Substitutions in a minibinder against a Mycobacterium PknH-like extracellular domain-containing protein

Target sequence: MASEPGDNNDHWVNQAVVSFPSAAKASSFVETTAGKWKNCAGKTVTVTNKSKTYRWTFAQVVGSPPRITMLETQEGAEGWECQRAMSVANNVIVDINSCGYHITDQGGALVDKIHKETKY

Starting binder, the first reference: MEEFEKFPAKVKGDDPDLYAVAIRDGNVVWVILFDKNDDDDDLFIFPFGADELEDLEDITVELD

The two are predicted to dock like this:
Amino acid sequence: MASEPGDNNDHWVNQAVVSFPSAAKASSFVETTAGKWKNCAGKTVTVTNKSKTYRWTFAQVVGSPPRITMLETQEGAEGWECQRAMSVANNVIVDINSCGYHITDQGGALVDKIHKETKY
Amino acid sequence: MEEFEKFPAKVKGDDPDLYAVAIRDGNVVWVILFDKNDDDDDLFIFPFGADELEDLEDITVELD
């Protein structure tokens, strides 16, 4: 798990690259994950720390296996949001969280770039 | 090897399959939600600034 500062306070990225024993198992993982994300779509997560409360709202899942993305927005945080993006190629899954104040498709773009530039 | 401090977080509600952890990585704290039935991946990650979550032993997470 890694974070990368672009500006000193404006965005955060986490990435994972996972290989499976077979393409079929990797594809099944993305199928299962899509289902789990769809079960959370439209819901809210509340994080409470002492007397402070923070809320994140899930958007709808965009796309379908082999490539899915989902946006999470922090309520009352001036548009702070994260895009989770997951895509499988062969037996390799790339899983990205890209966060910031001006998220459009940076997570999806990074997933695509990693698959394109990584030889399997 | 990089080491991250892990803090168990409480999950509030009736869902017995969820658990949560907070992980501090420098100026960022990740609140991570897991499905106990899926031991290969997190469900969701919610990053916070370290100044937003100052007592990492006192975090509660609730899924709507």

All structures and binding effects described here are computed predictions, not measurements.

Mutant 1. D51N changes a binder loop residue with no steady target contact, and L63A shortens a side chain resting on target Lys43, Val45 and Phe58. If tested, this mutant should come out behind the reference. Asn51 makes no lasting contact either, and Ala63 only grazes target Thr44 and Val45. Lost hydrophobic packing at position 63 is the likelier cause.

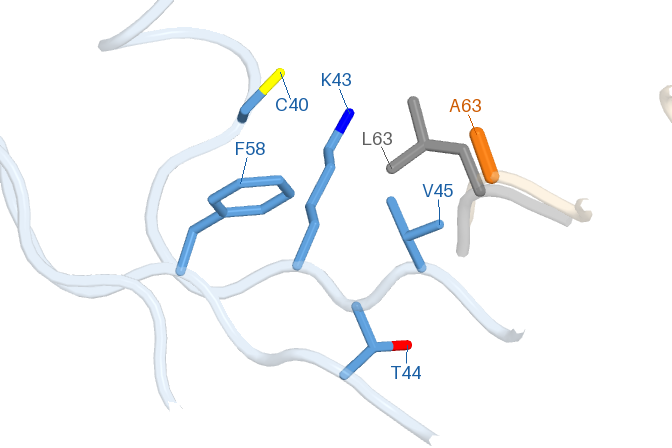
L63A beside target Lys43, Val45 and Phe58, with the old side chain gray, the new one orange and target residues blue. Here and below, any dashes link polar atoms that lie close in one sampled model; the description keeps to bonds found in a majority of the models.

Mutant 2. D35H and D42N replace aspartates salt-bridged to target Lys36 and Arg84, respectively, while L53V trims a leucine lying against target Asn49 and Tyr54. When these are introduced, predicted binding declines sharply. Both salt bridges disappear, and Val53 reaches only Asn49. Any of these losses could contribute.

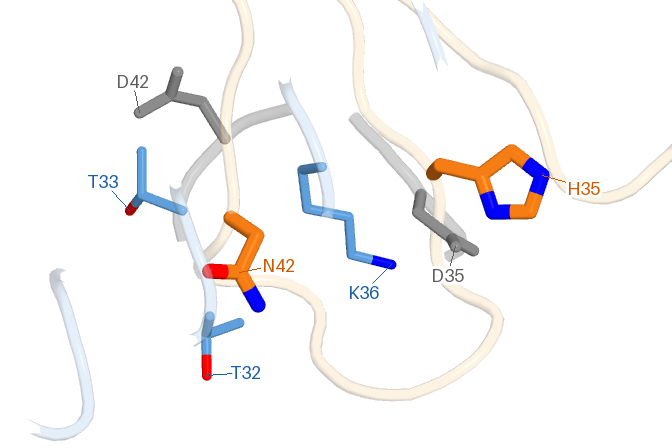
D42N and D35H, with the old binder laid onto the new pose and target Thr32, Thr33 and Lys36 drawn.

Mutant 3. L53Y enlarges the leucine next to target Asn49 and Tyr54, and I59V shortens an isoleucine that also touches Asn49. This mutant is predicted to bind far more loosely. It has no reliable modelled placement on the target, so there are no new contacts to explain the result.

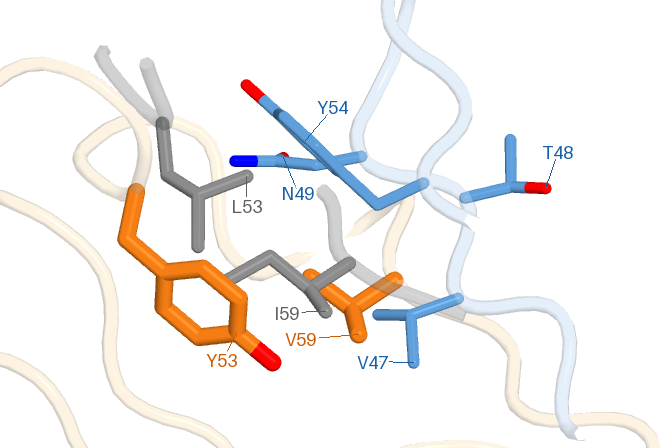
L53Y and I59V with target Val47, Thr48, Asn49 and Tyr54.

Mutant 4. W30Q replaces a tryptophan resting on target Trp12. D42P replaces an aspartate that pairs with target Arg84 but sits near the like charge of target Asp95. The model says the pair strengthens the interface, and it becomes the reference. Gln30 still meets Trp12, and the Pro42 backbone hydrogen-bonds to Arg84. Binder Asp38, Asp40 and Asp41 gain contacts with target Phe29, Phe20 and Val18, respectively. Proline may settle this acidic loop while easing repulsion, although its effect cannot be separated from that of W30Q.

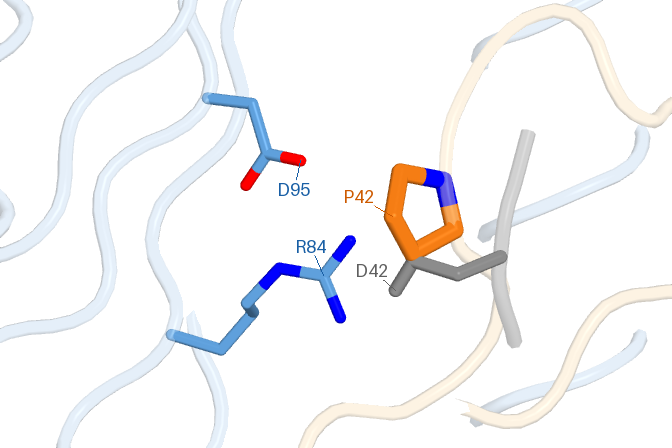
D42P with target Arg84 and Asp95.

Mutant 5. P42T and I45A change two residues that contact target Arg84, and E62F changes one whose backbone pairs with target Thr46. There is reason to expect much weaker binding. Thr42 scarcely reaches Arg84, Ala45 makes a backbone hydrogen bond to target Asn97, and Phe62 keeps the pairing. The acidic loop gives up its newly gained contacts, consistent with proline having held it in shape.

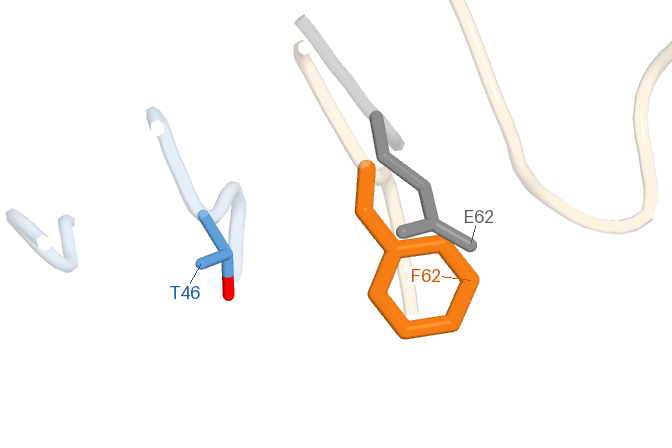
E62F with target Thr46.

Mutant 6. N27T alters a loop residue without steady target contact, L43M a residue against target Lys36, and D58N one against target Lys50. In a test, this mutant should come out level with the reference, and it is not carried forward. Thr27 stays free, and Asn58 moves its backbone hydrogen bond to target Asn49. Met43 preserves the leucine's packing and its backbone bonds to target Trp37 and Arg84, which suggests either nonpolar side chain can serve.

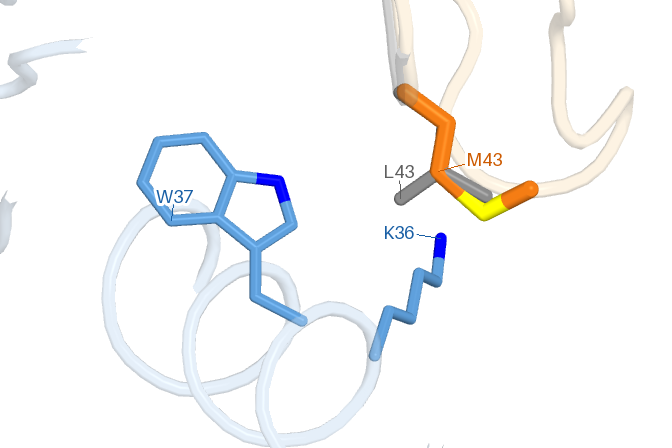
L43M with target Lys36 and Trp37.

Mutant 7. D41N neutralizes a loop aspartate that salt-bridges target Arg84 and lies against target Val18, Phe29, Ile93 and Asp95. I59T changes the isoleucine touching target Asn49. With both in place, computed binding declines. Asn41 keeps Phe29 and hydrogen-bonds to target Thr33, while Thr59 hydrogen-bonds to Asn49. The lost salt bridge and packing may outweigh any relief of repulsion from Asp95.

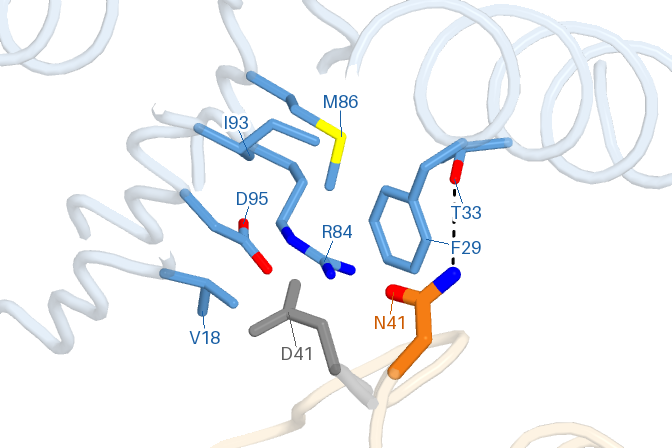
D41N with target Val18, Phe29, Thr33, Arg84 and Asp95.

Mutant 8. D38E lengthens an aspartate that touches target Phe29 and pairs with target Lys36, and L63F enlarges a leucine resting on target Val45. The mutant is predicted to bind much like the reference, which stays in place. Glu38 keeps Phe29 but loses the salt bridge, while Phe63 adds contacts with target Cys40 and Phe58. The loss and gain may cancel, or both may be minor.

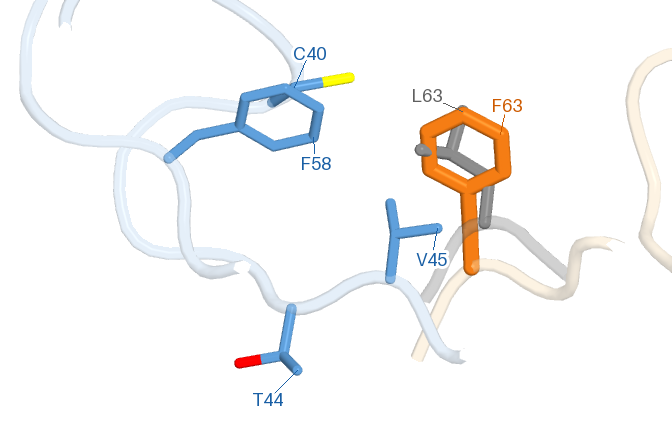
L63F with target Cys40, Val45 and Phe58.

Mutant 9. Q30N shortens the glutamine on target Trp12, and F44V removes a ring nestled among target Trp37, Cys40, Phe58 and Met70. The model says these substitutions greatly weaken the interface. Asn30 only brushes Trp12, and Val44 retains just Phe58. Valine is probably too small for this hydrophobic pocket, though the loss at Trp12 may add to the cost.

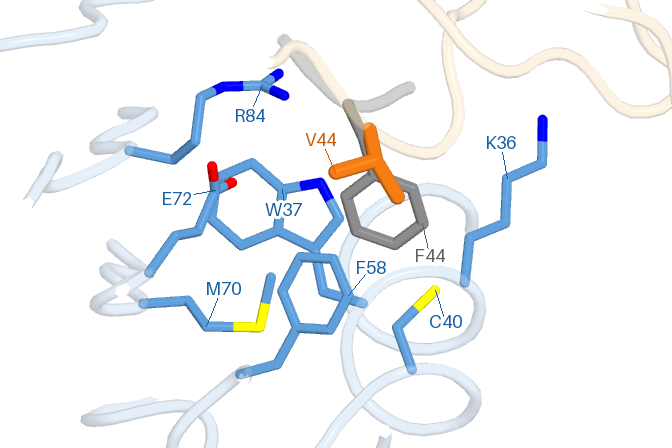
F44V with target Trp37, Cys40, Phe58 and Met70.

Mutant 10. L53H replaces the leucine against target Asn49 and Tyr54, D58N the aspartate on target Lys50, and D64I the terminal residue on target Thr44. Weaker binding is expected. His53 has no steady contact, Asn58 merely skims target Thr48, and Ile64 keeps only the backbone pairing. Binder Glu52 and Glu54 also lose hydrogen bonds to the target, so Leu53 may help anchor their loop.

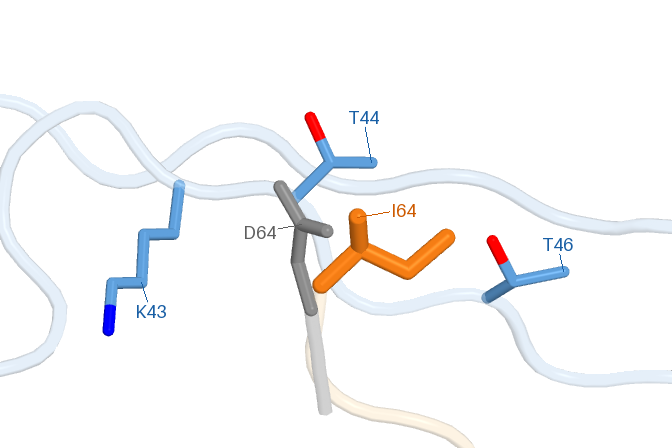
D64I with target Lys43, Thr44 and Thr46.

Mutant 11. V28I enlarges a valine on target Trp12, G49R adds a side chain where glycine has no steady contact, and E62K reverses the charge of a residue backbone-paired with target Thr46. If tested, this mutant should come out ahead, and it becomes the reference. Ile28 touches both Trp12 and target Trp80, while Arg49 lies against Trp80 and hydrogen-bonds to target Tyr101. Lys62 keeps the pairing, and binder Asp25 gains a hydrogen bond to target Ser3. Covering more aromatic surface plausibly explains the gain, but no substitution is isolated.

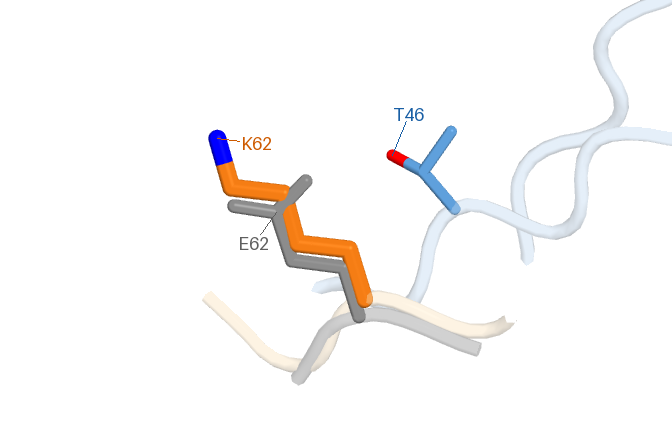
E62K with target Thr46.

Mutant 12. D41N changes the aspartate paired with target Arg84, and F48L replaces a ring contacting target Val47, Tyr54, Trp56 and Gln74. When they enter the reference, predicted binding falls steeply. Asn41 trades the salt bridge for a hydrogen bond to target Thr33, and Leu48 keeps only Tyr54. Leucine probably cannot span the surface that the flat ring covers, compounding the lost charge pair.

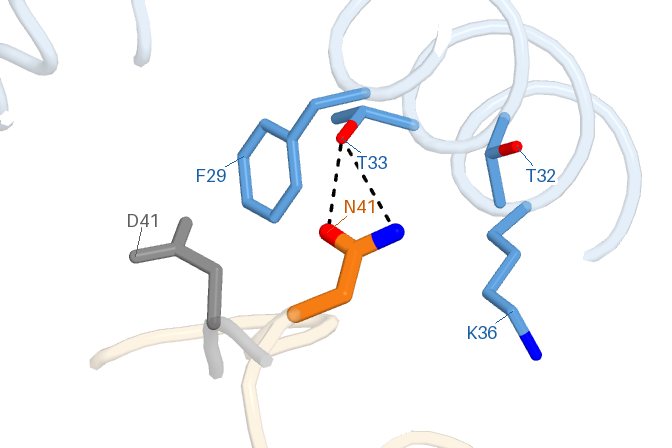
D41N, with the old binder laid onto the new pose, near target Phe29, Thr33 and Lys36.

Mutant 13. D41N, at the salt bridge to target Arg84, comes with T60E, at a strand position backbone-paired with target Thr48. This mutant is predicted to bind more loosely. Glu60 preserves the pairing, whereas Asn41 touches only target Phe29 and binder Asp40 leaves target Phe20. The contacts point to the acidic loop as the likelier source of the decline.

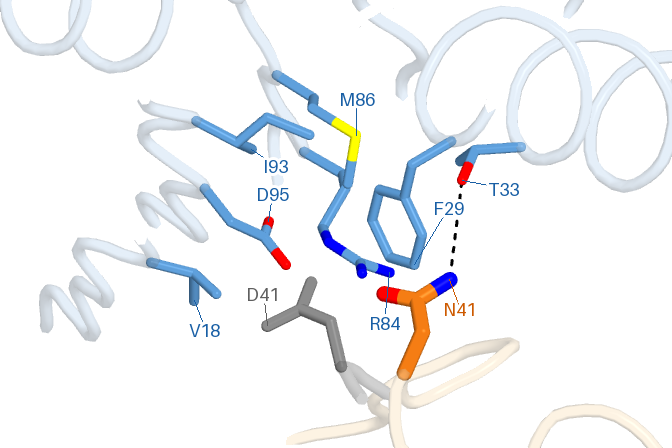
D41N with target Phe29, Arg84, Ile93 and Asp95.

Mutant 14. D41N and T60E, at the contacts with target Arg84 and Thr48, are joined by D64N, at the terminal contact with target Thr44. The model says this set weakens the interface. Asn64 adds hydrogen bonds to target Thr44 and Thr46, and Glu60 stays paired, but Asn41 again lacks the salt bridge. Extra bonds at the chain end apparently cannot make up the deficit.

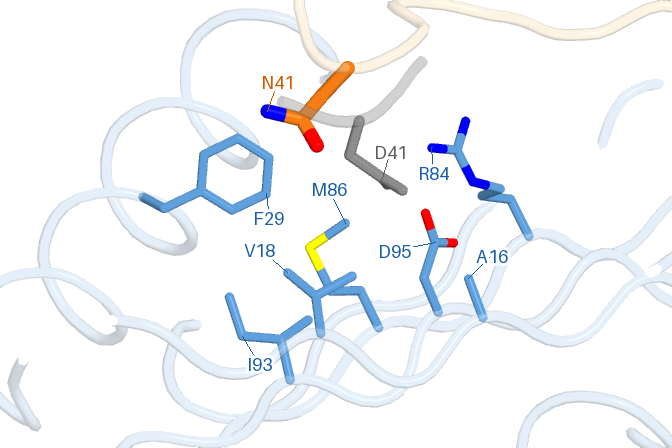
D41N with target Ala16, Val18, Phe29, Arg84 and Asp95.

Mutant 15. D41N alters the partner of target Arg84, and F46P replaces a strand phenylalanine lying on target Val45, Trp56 and Phe58. There is reason to expect far weaker binding. Pro46 keeps Trp56 but otherwise meets target Glu72 and Cys82, while Asn41 sits against target Phe29, Thr32 and Lys36. Proline lacks both an aromatic ring and a backbone NH, so it may distort the strand and shift the binder.

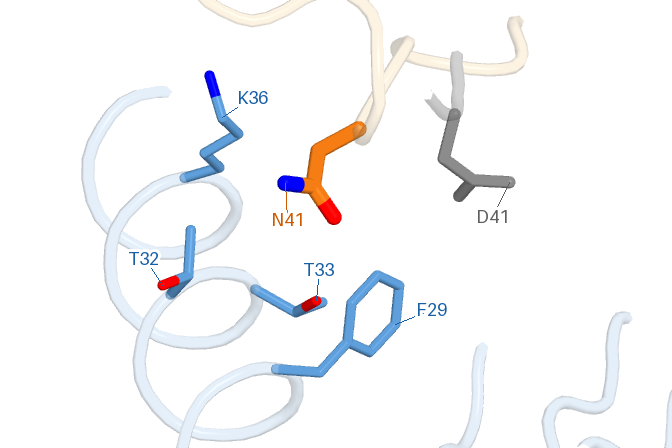
D41N, with the old binder laid onto the new pose, near target Phe29, Thr32 and Lys36.

Mutant 16. D41N and I45V change two neighbours of target Arg84, one salt-bridged to it and the other pressed against it. If tested, the mutant should fall behind the reference. Asn41 holds only target Phe29, and Val45 makes just glancing contact with target Glu72, Arg84 and Asn97. A poorer grip around the arginine is the likely reason.

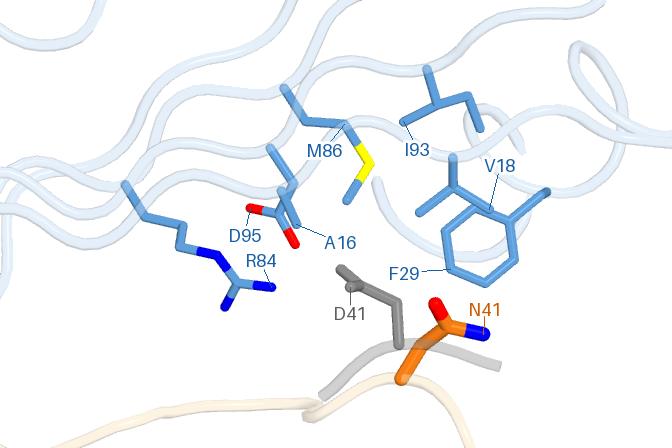
D41N with target Phe29, Arg84, Met86 and Ile93.

Mutant 17. I45V shortens the isoleucine on target Arg84, and P47S replaces a proline set among target Trp12, Trp56, Cys82 and Cys99. Once both are introduced, modelled binding drops sharply. Val45 again hardly reaches the target. Ser47 keeps a backbone hydrogen bond to target Trp80 and adds a bond to target Asn97, but loses the proline's packing. A small polar side chain seems poorly suited to this nonpolar pocket.

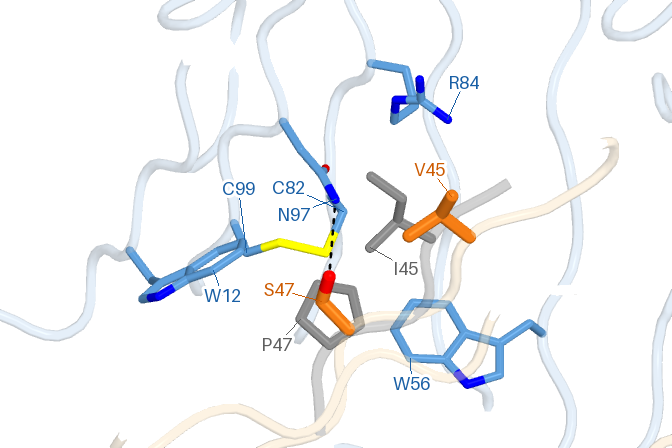
P47S and I45V with target Trp12, Trp56, Cys82, Arg84, Asn97 and Cys99.

Mutant 18. P47Y changes the same proline between the target's tryptophans and cysteines, and I59S changes an isoleucine now only skimming target Val47, Thr48 and Asn49. The mutant is predicted to bind much more loosely. Tyr47 retains much of the packing and hydrogen-bonds to target Asn97, but loses target Trp56. Ser59 hydrogen-bonds to Asn49. Binder Gln30 and Asp35 lose their partners, which suggests that the bulky ring displaces the binder, though I59S may share the cost.

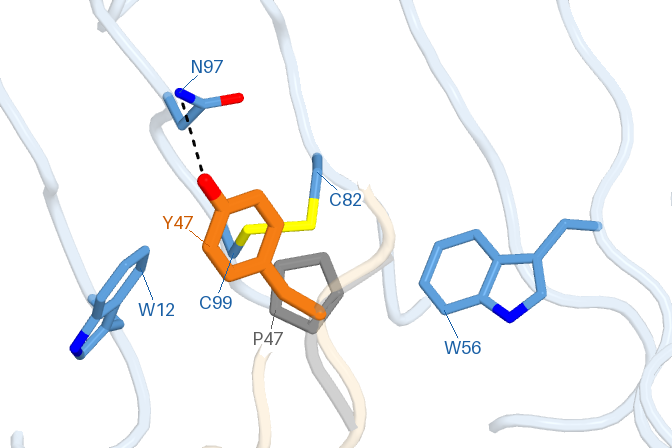
P47Y with target Trp12, Trp56, Cys82, Asn97 and Cys99.

The best design overall is mutant 11, which carries V28I, W30Q, D42P, G49R and E62K. It is predicted to bind far better than the starting binder, and its interface is modelled with confidence.

Final sequence: MEEFEKFPAKVKGDDPDLYAVAIRDGNIVQVILFDKNDDDDPLFIFPFRADELEDLEDITVKLD

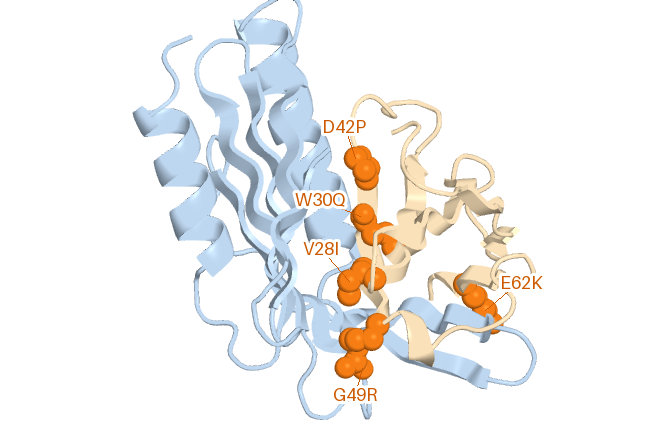
The final complex, with the target pale blue, the binder pale orange and side chains that differ from the start as orange spheres.

The predictions favor a binder with a hydrophobic strand at the centre of its interface. Binder Phe44, Phe46 and Phe48 lay aromatic rings over the target surface formed by Trp37, Phe58, Trp56 and Tyr54, and compact Pro47 fits among target Trp12, Trp56, Cys82 and Cys99. Beside them, binder Ile28 and Arg49 extend the coverage to target Trp80, and Leu53 appears to secure its loop against target Tyr54.

Around target Arg84, the predictions favor a negative charge at binder position 41, proline at 42 and isoleucine at 45. Every mutant containing D41N is predicted to bind more weakly, although that substitution never appears alone. Binder Asp35 and Asp38 complement target Lys36. Binder positions 60, 62 and 64 pair with target Thr48, Thr46 and Thr44 through the backbone and keep those bonds with different side chains. Methionine at 43 and phenylalanine at 63 appear tolerated.

The changes to avoid are replacing the central phenylalanines with smaller residues, putting serine or tyrosine at 47, neutralizing Asp41, exchanging Leu53, and trimming Ile45 or Leu63. New hydrogen bonds repeatedly fail to offset lost packing or salt bridges in these models. Because every mutant combines substitutions, each preference for a single position remains an inference.